Engineer: The target, a cupin type-2 domain-containing protein, has a single tryptophan, in a loop at the binding site. Our binder is an antibody Fv.

The target sequence: MHTARVGTGTRRRAPVPNGPTAEVLVPAGAFEQVAVLHVELPPGAALPEHDHGASQIALIPVAGTVELGHDGKSRTLSAGSVAHIATGERVTLANPGTEPASLMVVASPPEFAGRLESWPEA

The starting binder: VH: EVQLQQSGAELVRPGASVKLSCTASGFTITDFSIHWVKQRPEQGLEWIGRIIPRVGLTRYAPKFQDKATITADTSSNTAYLQLSSLTSEDTAVYYCTRDDGFPFNALGYWGQGTTLTVSS VL: DIQMTQTTSSLSASLGDRVTISCRASQDISLSLNWYQQKPDGTVKLLIYYTSNLHSGVPSRFSGSGSGTDYSLTISNLEQEDIATYFCQQDDHFPFTFGGGTKVEIK

Predicted starting complex, target first:
């Protein structure tokens, strides 16, 4: 069993202007099936269109709102919502609002979380 | 260390098929996407397509949809590029690559290339 | 398909020079532009991703800039080991496409 608390690990910032930040809560491991990250999007933050390599993603808003774009369409998500992003699906993620947004992100397989280690510390 | 080791040079006749291999070390291919890139001496670099080995999902550039088949064998940590109905236009160096750098899909790691010569 | 154009196919410069290589996309690619270096022996490496981010292990003399359709790679202090062909590439839309390359030579 593994437990973690936001704010106890290293927080890193995506290398884009006004980039989202992330903290790995449940790290990737050789025998684990999932990783879990906390992601915070400042007002106006966005990520370019991307996929998650071999991983599927469960994206779980916990505070504020985000816009998730796929195939030319977008949806606004807030607490109580979940988005599943399949392997190979390209998405955009943005916070066009005036308040910060907070998400939990579950990745399976977990190697996606290791890719964030190249982000500079926030 | 991430490495992509490609199979050796091939000399083949027009009309034949060939299967090139790309064996990964330092990572497990089921955790990433593997891409193939063609380079002719005066044509530059052309993206052929990619596979997501965990689910076998492929995407091809339209130019290569009827020429190329990308597969993977997860037990041997190896990706393959099969080229069919070979012509002189298929004479090129072929690279396998792995993407890197979320949220970016840049081709972060490259194999050494395999030279294919199609000659009558 | 998005066309990537590098109008300069080759250039010569002296050691220590500042070299700039241009790349133009046929449409806005929203900073989704990468740069690759191919050495004479055929070895290819990623230099810059998402317009301006250095890939791991890349010397700080390399930098990237641009927006919209116009992008550039700059080598601030040309060294002997920088003799290579440089390719831009967009990853905004499938299929991914490359520029024609710019060969850098030492005078």
């Amino acid at each position: 069993m593994h437990t973690a608390r936001v704010g106890t690990g290293t927080r890193r910032r995506a290398p884009v202007p006004n980039g989202p930040t992330a903290e790995v809560l449940v790290p990737a491991g050789a025998f684990e099936q999932v990783a879990v990250l906390h992601v915070e999007l400042p007002p106006g933050a966005a990520l370019p269109e991307h996929d998650h390599g071999a991983s599927q993603i469960a994206l779980i808003p916990v505070a504020g709102t985000v816009e998730l774009g796929h195939d030319g369409k977008s949806r606004t998500l807030s607490a109580g919502s979940v988005a599943h992003i399949a392997t190979g699906e390209r998405v955009t993620l943005a916070n066009p609002g005036t308040e910060p947004a907070s998400l939990m992100v579950v990745a399976s397989p977990p190697e996606f979380a290791g890719r964030l280690e190249s982000w500079p510390e926030a | 260390e991430v490495q992509l080791q490609q199979s050796g040079a091939e000399l083949v006749r027009p009309g034949a098929s060939v299967k090139l291999s790309c064996t990964a070390s330092g990572f497990t291919i089921t955790d990433f996407s593997i891409h193939w890139v063609k380079q002719r001496p005066e044509q530059g670099l052309e993206w052929i397509g990619r596979i997501i080995p965990r689910v076998g999902l492929t995407r091809y550039a339209p130019k290569f949809q009827d020429k190329a088949t990308i597969t993977a064998d997860t037990s041997s940590n190896t990706a393959y590029l099969q080229l069919s109905s070979l012509t002189s236009e298929d004479t090129a160096v072929y690279y396998c690559t792995r993407d890197d750098g979320f949220p970016f899909n840049a081709l972060g790691y490259w194999g050494q290339g395999t030279t294919l010569t199609v000659s009558s | 398909d998005i066309q990537m154009t590098q109008t300069t196919s080759s250039l010569s410069a002296s050691l220590g020079d500042r070299v700039t290589i241009s790349c133009r996309a046929s449409q806005d690619i929203s900073l989704s532009l990468n740069w690759y270096q191919q050495k004479p022996d055929g070895t290819v490496k990623l230099l810059i991703y998402y317009t301006s981010n250095l890939h791991s292990g890349v010397p700080s003399r390399f930098s990237g800039s641009g927006s919209g359709t116009d992008y550039s790679l700059t080598i601030s202090n040309l060294e002997q080991e920088d003799i290579a062909t440089y390719f831009c590439q967009q990853d905004d839309h499938f299929p991914f496409t490359f520029g024609g390359g710019t060969k850098v030579e030492i005078k």

How should I read what follows?

Analyst: Structures and outcomes alike are model predictions, so experiments might show something different. HC and LC mark the binder's heavy and light chains, each numbered sequentially, and residues without a prefix are the target's. That tryptophan is W119. Each variant is compared with the template, the best design so far.

Engineer: Would the binder be expected to bind better or worse after HC N105S?

Analyst: Better. In CDR-H3, the asparagine hydrogen-bonds to D51 and R90, while the shorter serine keeps only R90. Elsewhere HC R54 gains a salt bridge with E111 and HC D99 loses one with R115, so the contacts don't clearly explain the gain. This becomes the template.

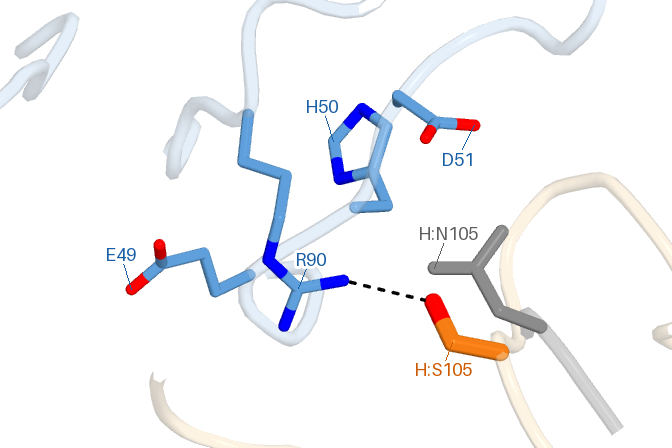
HC N105S near D51 and R90, with the old side chain gray, the new one orange and target residues blue. Here and below, any dashes link polar atoms that lie close in one sampled model; the text goes by what most predictions agree on, which may be fewer bonds.

Engineer: Could HC R54E cost the binder some of its grip?

Analyst: No, the predicted grip tightens greatly. This CDR-H2 position gives up P109 and the E111 salt bridge, keeping A54. However, HC R50 now pairs with D51, HC I52 and HC V55 settle against G53 and A54, and HC D31 moves away from the like-charged E111. That rearrangement probably outweighs the lost bridge. The change stays.

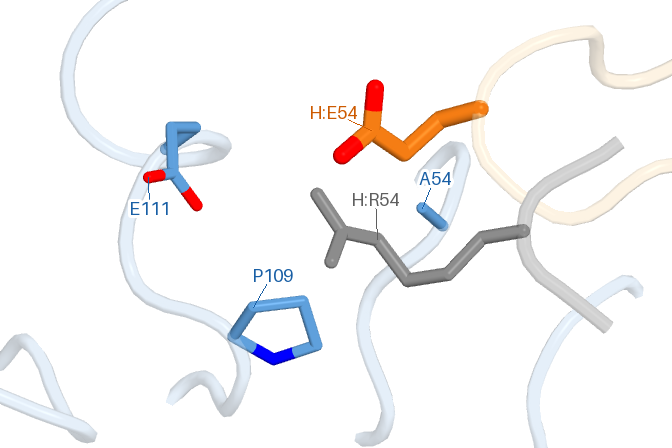
HC R54E with A54, P109 and E111.

Engineer: Is binding stronger or weaker with HC T30S+F102V?

Analyst: Much weaker, as modelled. HC 30, in CDR-H1, only grazes the target either way. The CDR-H3 phenylalanine lies against H50, H52, F112, L116 and W119. Valine keeps the backbone hydrogen bond to W119 and touches F112, R115 and L116, but loses the packing against both histidines and the tryptophan. An underfilled aromatic pocket is the likely cause, though the changes come together. Neither is kept.

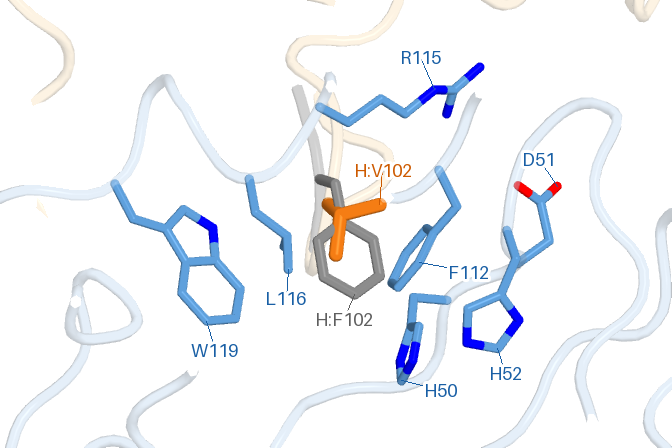
HC F102V among H50, H52, F112, R115, L116 and W119.

Engineer: What's your verdict on HC F104K: a help, a hindrance or neither?

Analyst: A large predicted hindrance. This CDR-H3 ring covers P15, V16 and P48. Lysine retains P48 and hydrogen-bonds to the E49 backbone, but abandons the other two and brings positive charge near R90. The pose shifts, and HC R50 loses its salt bridge. The patch seems to want a hydrophobic side chain, so the phenylalanine stays.

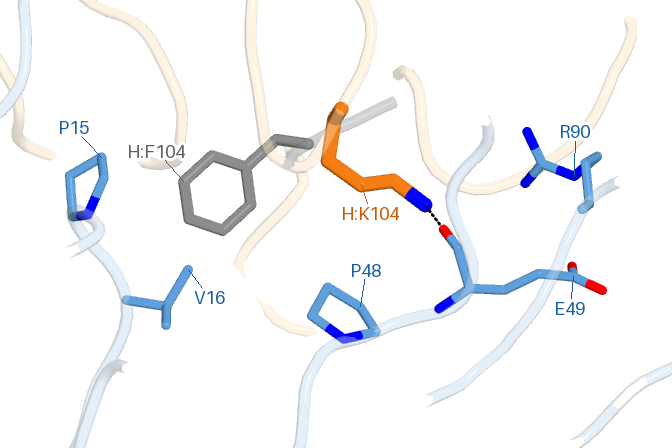
HC F104K with P15, V16, P48, E49 and R90.

Engineer: Does HC I52P + LC D91N hurt binding?

Analyst: Yes, badly, in the prediction. The CDR-H2 isoleucine rests on G53, whereas proline just brushes G88. In CDR-L3, LC 91 loses its backbone hydrogen bond to R90 and only skims E49. The binder shifts, leaving HC R50 near the like-charged R90 instead of paired with D51. Either change could be responsible, and both are dropped.

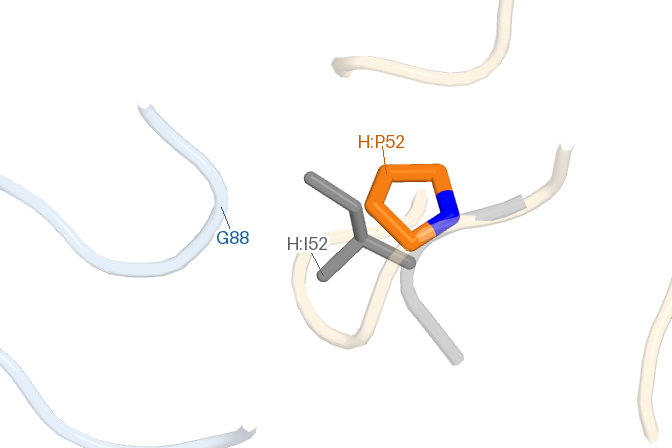
HC I52P near G88, with the old binder superimposed on the new pose.

Engineer: Better or worse after HC P103K + LC D92F?

Analyst: Far worse, apparently. In the template, the CDR-H3 proline nestles against L47, P48 and W119, and the CDR-L3 aspartate sits near the like-charged E49. The variant has no reliably predicted placement, so I can't describe new contacts or divide the blame. The template stands.

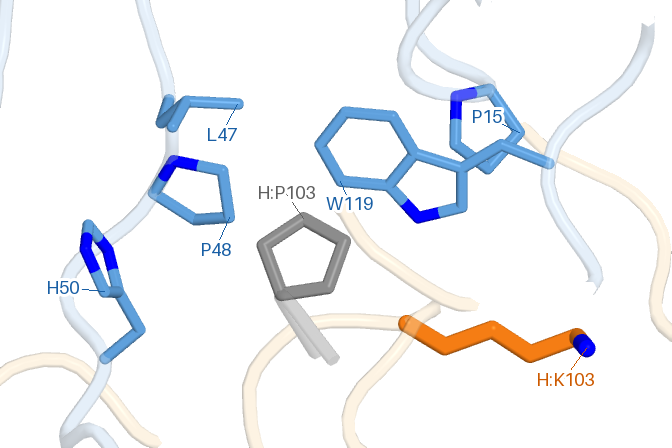
HC P103K superimposed on the earlier design's pose, with P15, L47, P48, H50 and W119.

Engineer: Might LC N53D loosen the grip?

Analyst: Yes, the computed grip loosens. Both residues make only glancing contact with P15 from CDR-L2, so the contacts say little. Perhaps a charge is unwelcome beside this nonpolar loop. It isn't kept.

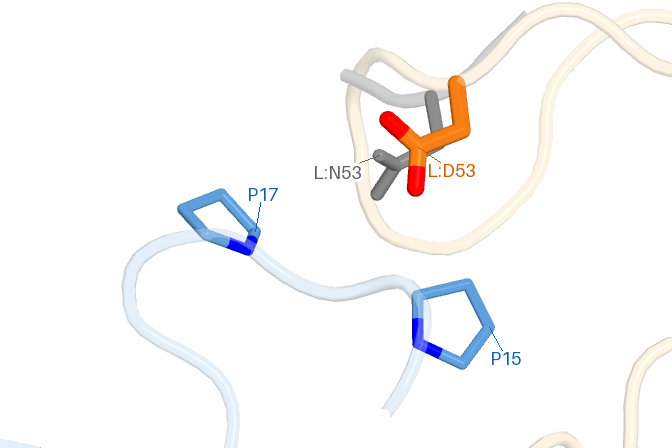
LC N53D beside P15 and P17.

Engineer: Pick the word for HC I34M + LC D92K: stronger or weaker?

Analyst: Stronger, by prediction. HC 34, in CDR-H1, has no lasting target contact before or after. At LC 92, lysine turns the repulsion with E49 into a salt bridge and adds a backbone hydrogen bond to R90. That plausibly explains the gain, although the methionine's share is unknown. Both enter the template.

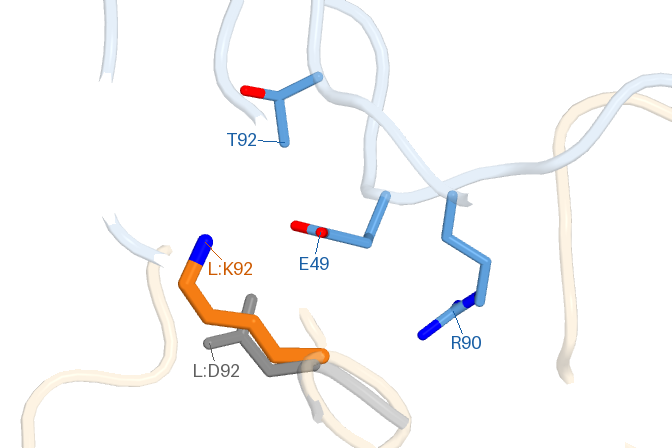
LC D92K with E49, R90 and T92.

Engineer: Is LC S32N a help, a hindrance or neither?

Analyst: Neither, really, as modelled. The CDR-L1 serine skims P48 and E49. Asparagine reaches the E49 backbone with a hydrogen bond, but HC R50 loses its bridge to D51, and the two effects may cancel. The serine stays.

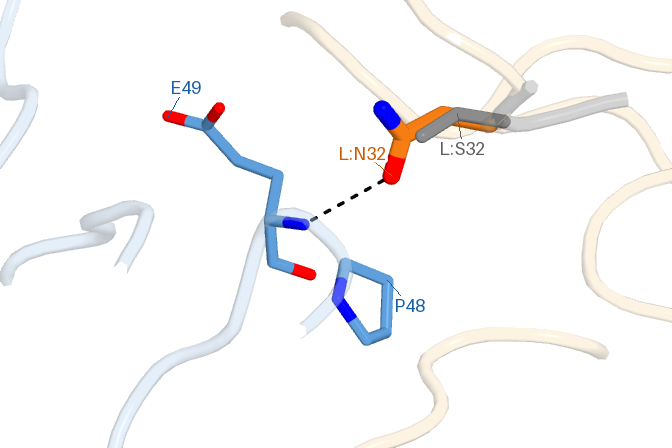
LC S32N beside P48 and E49.

Engineer: Does HC G101E do binding any harm?

Analyst: No, predicted binding is essentially unchanged. The CDR-H3 glycine has no stable contact, while glutamate touches and hydrogen-bonds to S118. That bond may merely replace bonds to water. The template keeps glycine.

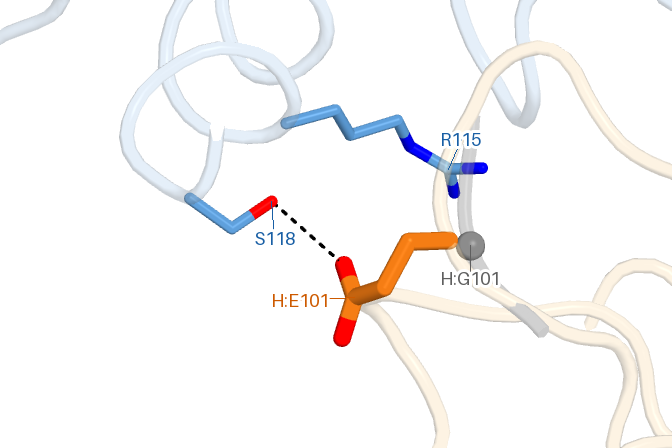
HC G101E near R115 and S118.

Engineer: Would it bind better or worse after LC N53L+H93S?

Analyst: Better, the prediction says. LC 53 still brushes P15 and P17, though no longer V16, and LC 93, in CDR-L3, still grazes R90. Leucine may suit those prolines, which would fit aspartate's poor showing, but the contacts don't explain the gain or separate the changes. Both are carried forward.

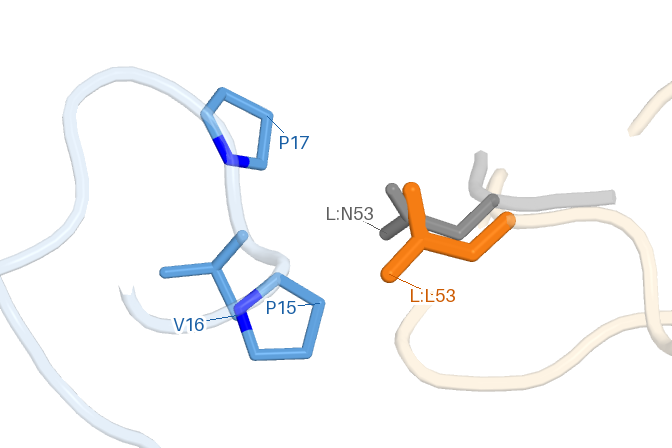
LC N53L with P15, V16 and P17.

Engineer: Could HC D31A+P103K cost some grip?

Analyst: Yes, the modelled grip loosens sharply. In CDR-H1, alanine preserves HC 31's backbone hydrogen bond to R115. Lysine, though, makes no lasting contact where proline meets L47, P48, H50 and W119, and neighbouring HC F102 loses H50. That points toward the lysine without isolating it. Both are dropped.

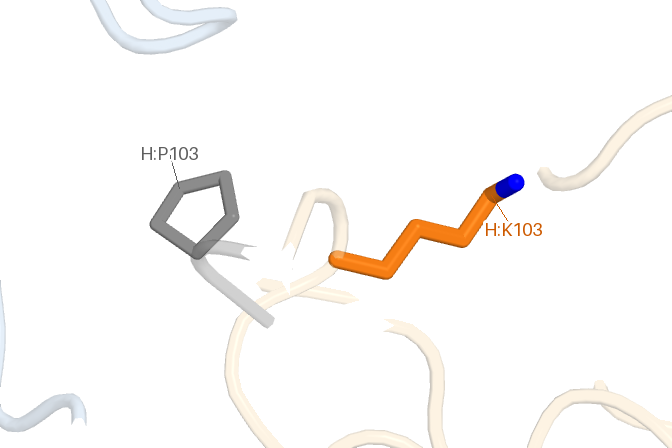
HC P103K with the old binder superimposed on the new pose, and no target residue close enough to draw.

Engineer: Stronger or weaker with HC S33P?

Analyst: Much weaker, by prediction. The CDR-H1 serine lightly touches D51, and proline grazes R115 instead. The main losses lie elsewhere: the backbone hydrogen bonds from HC T30 to R115 and HC F102 to W119, and HC P103's contact with H50. Proline's constrained backbone may distort the loop and its neighbours. The serine stays.

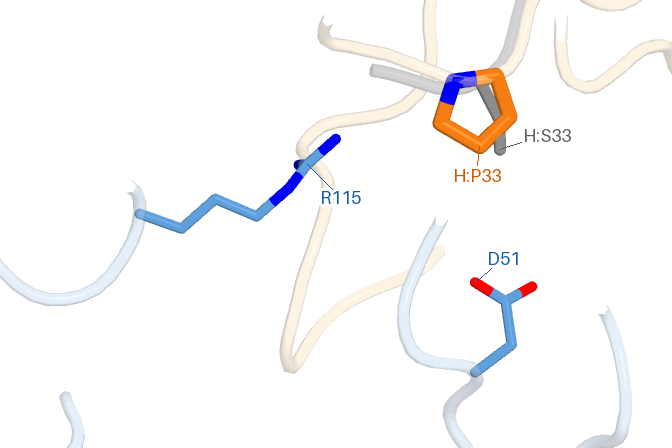
HC S33P with D51 and R115.

Engineer: And your verdict on HC P103A + LC D91K?

Analyst: A large hindrance, as computed. Alanine keeps only H50, losing L47, P48 and W119. LC 91 keeps its backbone bond to R90, while HC D31 moves close to the like-charged E111. The lost proline packing is a likely cause, though the lysine may contribute. Neither is kept.

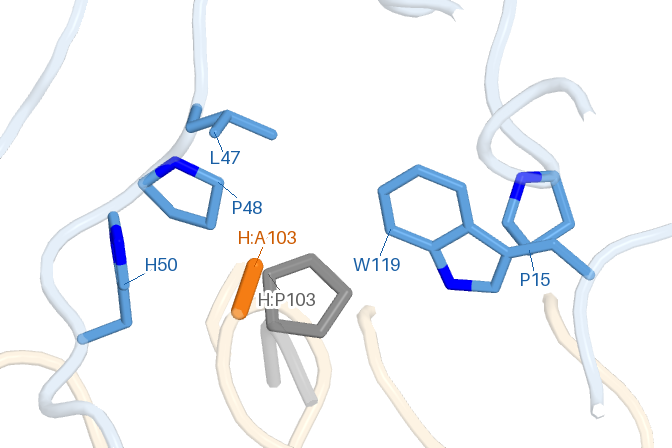
HC P103A with P15, L47, P48, H50 and W119.

Engineer: Which design comes out best overall?

Analyst: The one with HC I34M+R54E+N105S and LC N53L+D92K+H93S. It is predicted to bind far better than the start, with a confidently modelled interface.

Its sequence: VH: EVQLQQSGAELVRPGASVKLSCTASGFTITDFSMHWVKQRPEQGLEWIGRIIPEVGLTRYAPKFQDKATITADTSSNTAYLQLSSLTSEDTAVYYCTRDDGFPFSALGYWGQGTTLTVSS VL: DIQMTQTTSSLSASLGDRVTISCRASQDISLSLNWYQQKPDGTVKLLIYYTSLLHSGVPSRFSGSGSGTDYSLTISNLEQEDIATYFCQQDKSFPFTFGGGTKVEIK

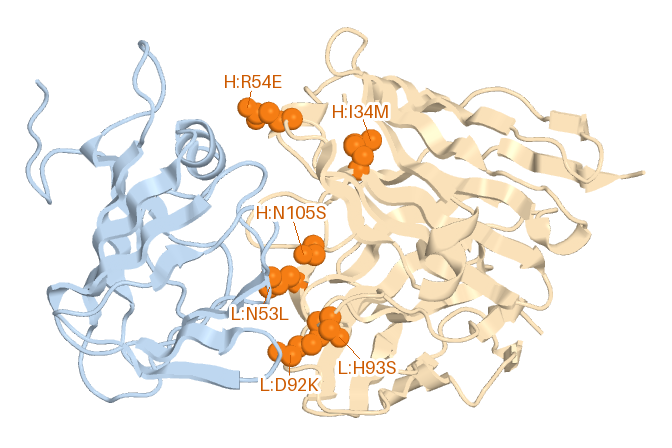
The final complex, with the target pale blue, the binder pale orange and side chains that differ from the start as orange spheres.

Engineer: So what does this target want from a binder?

Analyst: The predictions favor a hydrophobic CDR-H3 tip: an aromatic at HC 102 among H50, H52, F112, L116 and W119, proline at HC 103 against L47 and P48, and a nonpolar ring at HC 104 over P15 and V16. Only the last is changed alone, so its evidence is clearest.

Around that core, they favor positive side chains at HC 50 and LC 92, facing D51 and E49, serine at HC 105 bonding to R90, and glutamate over arginine at HC 54, despite nearby E111. Backbone bonds from LC 91 and LC 92 hold R90, and those from HC 30 and HC 31 hold R115.

They disfavor shrinking or charging HC 102 to 104, proline at HC 33 and possibly HC 52, and aspartate at LC 53. An extra hydrogen bond at the rim need not improve predicted binding.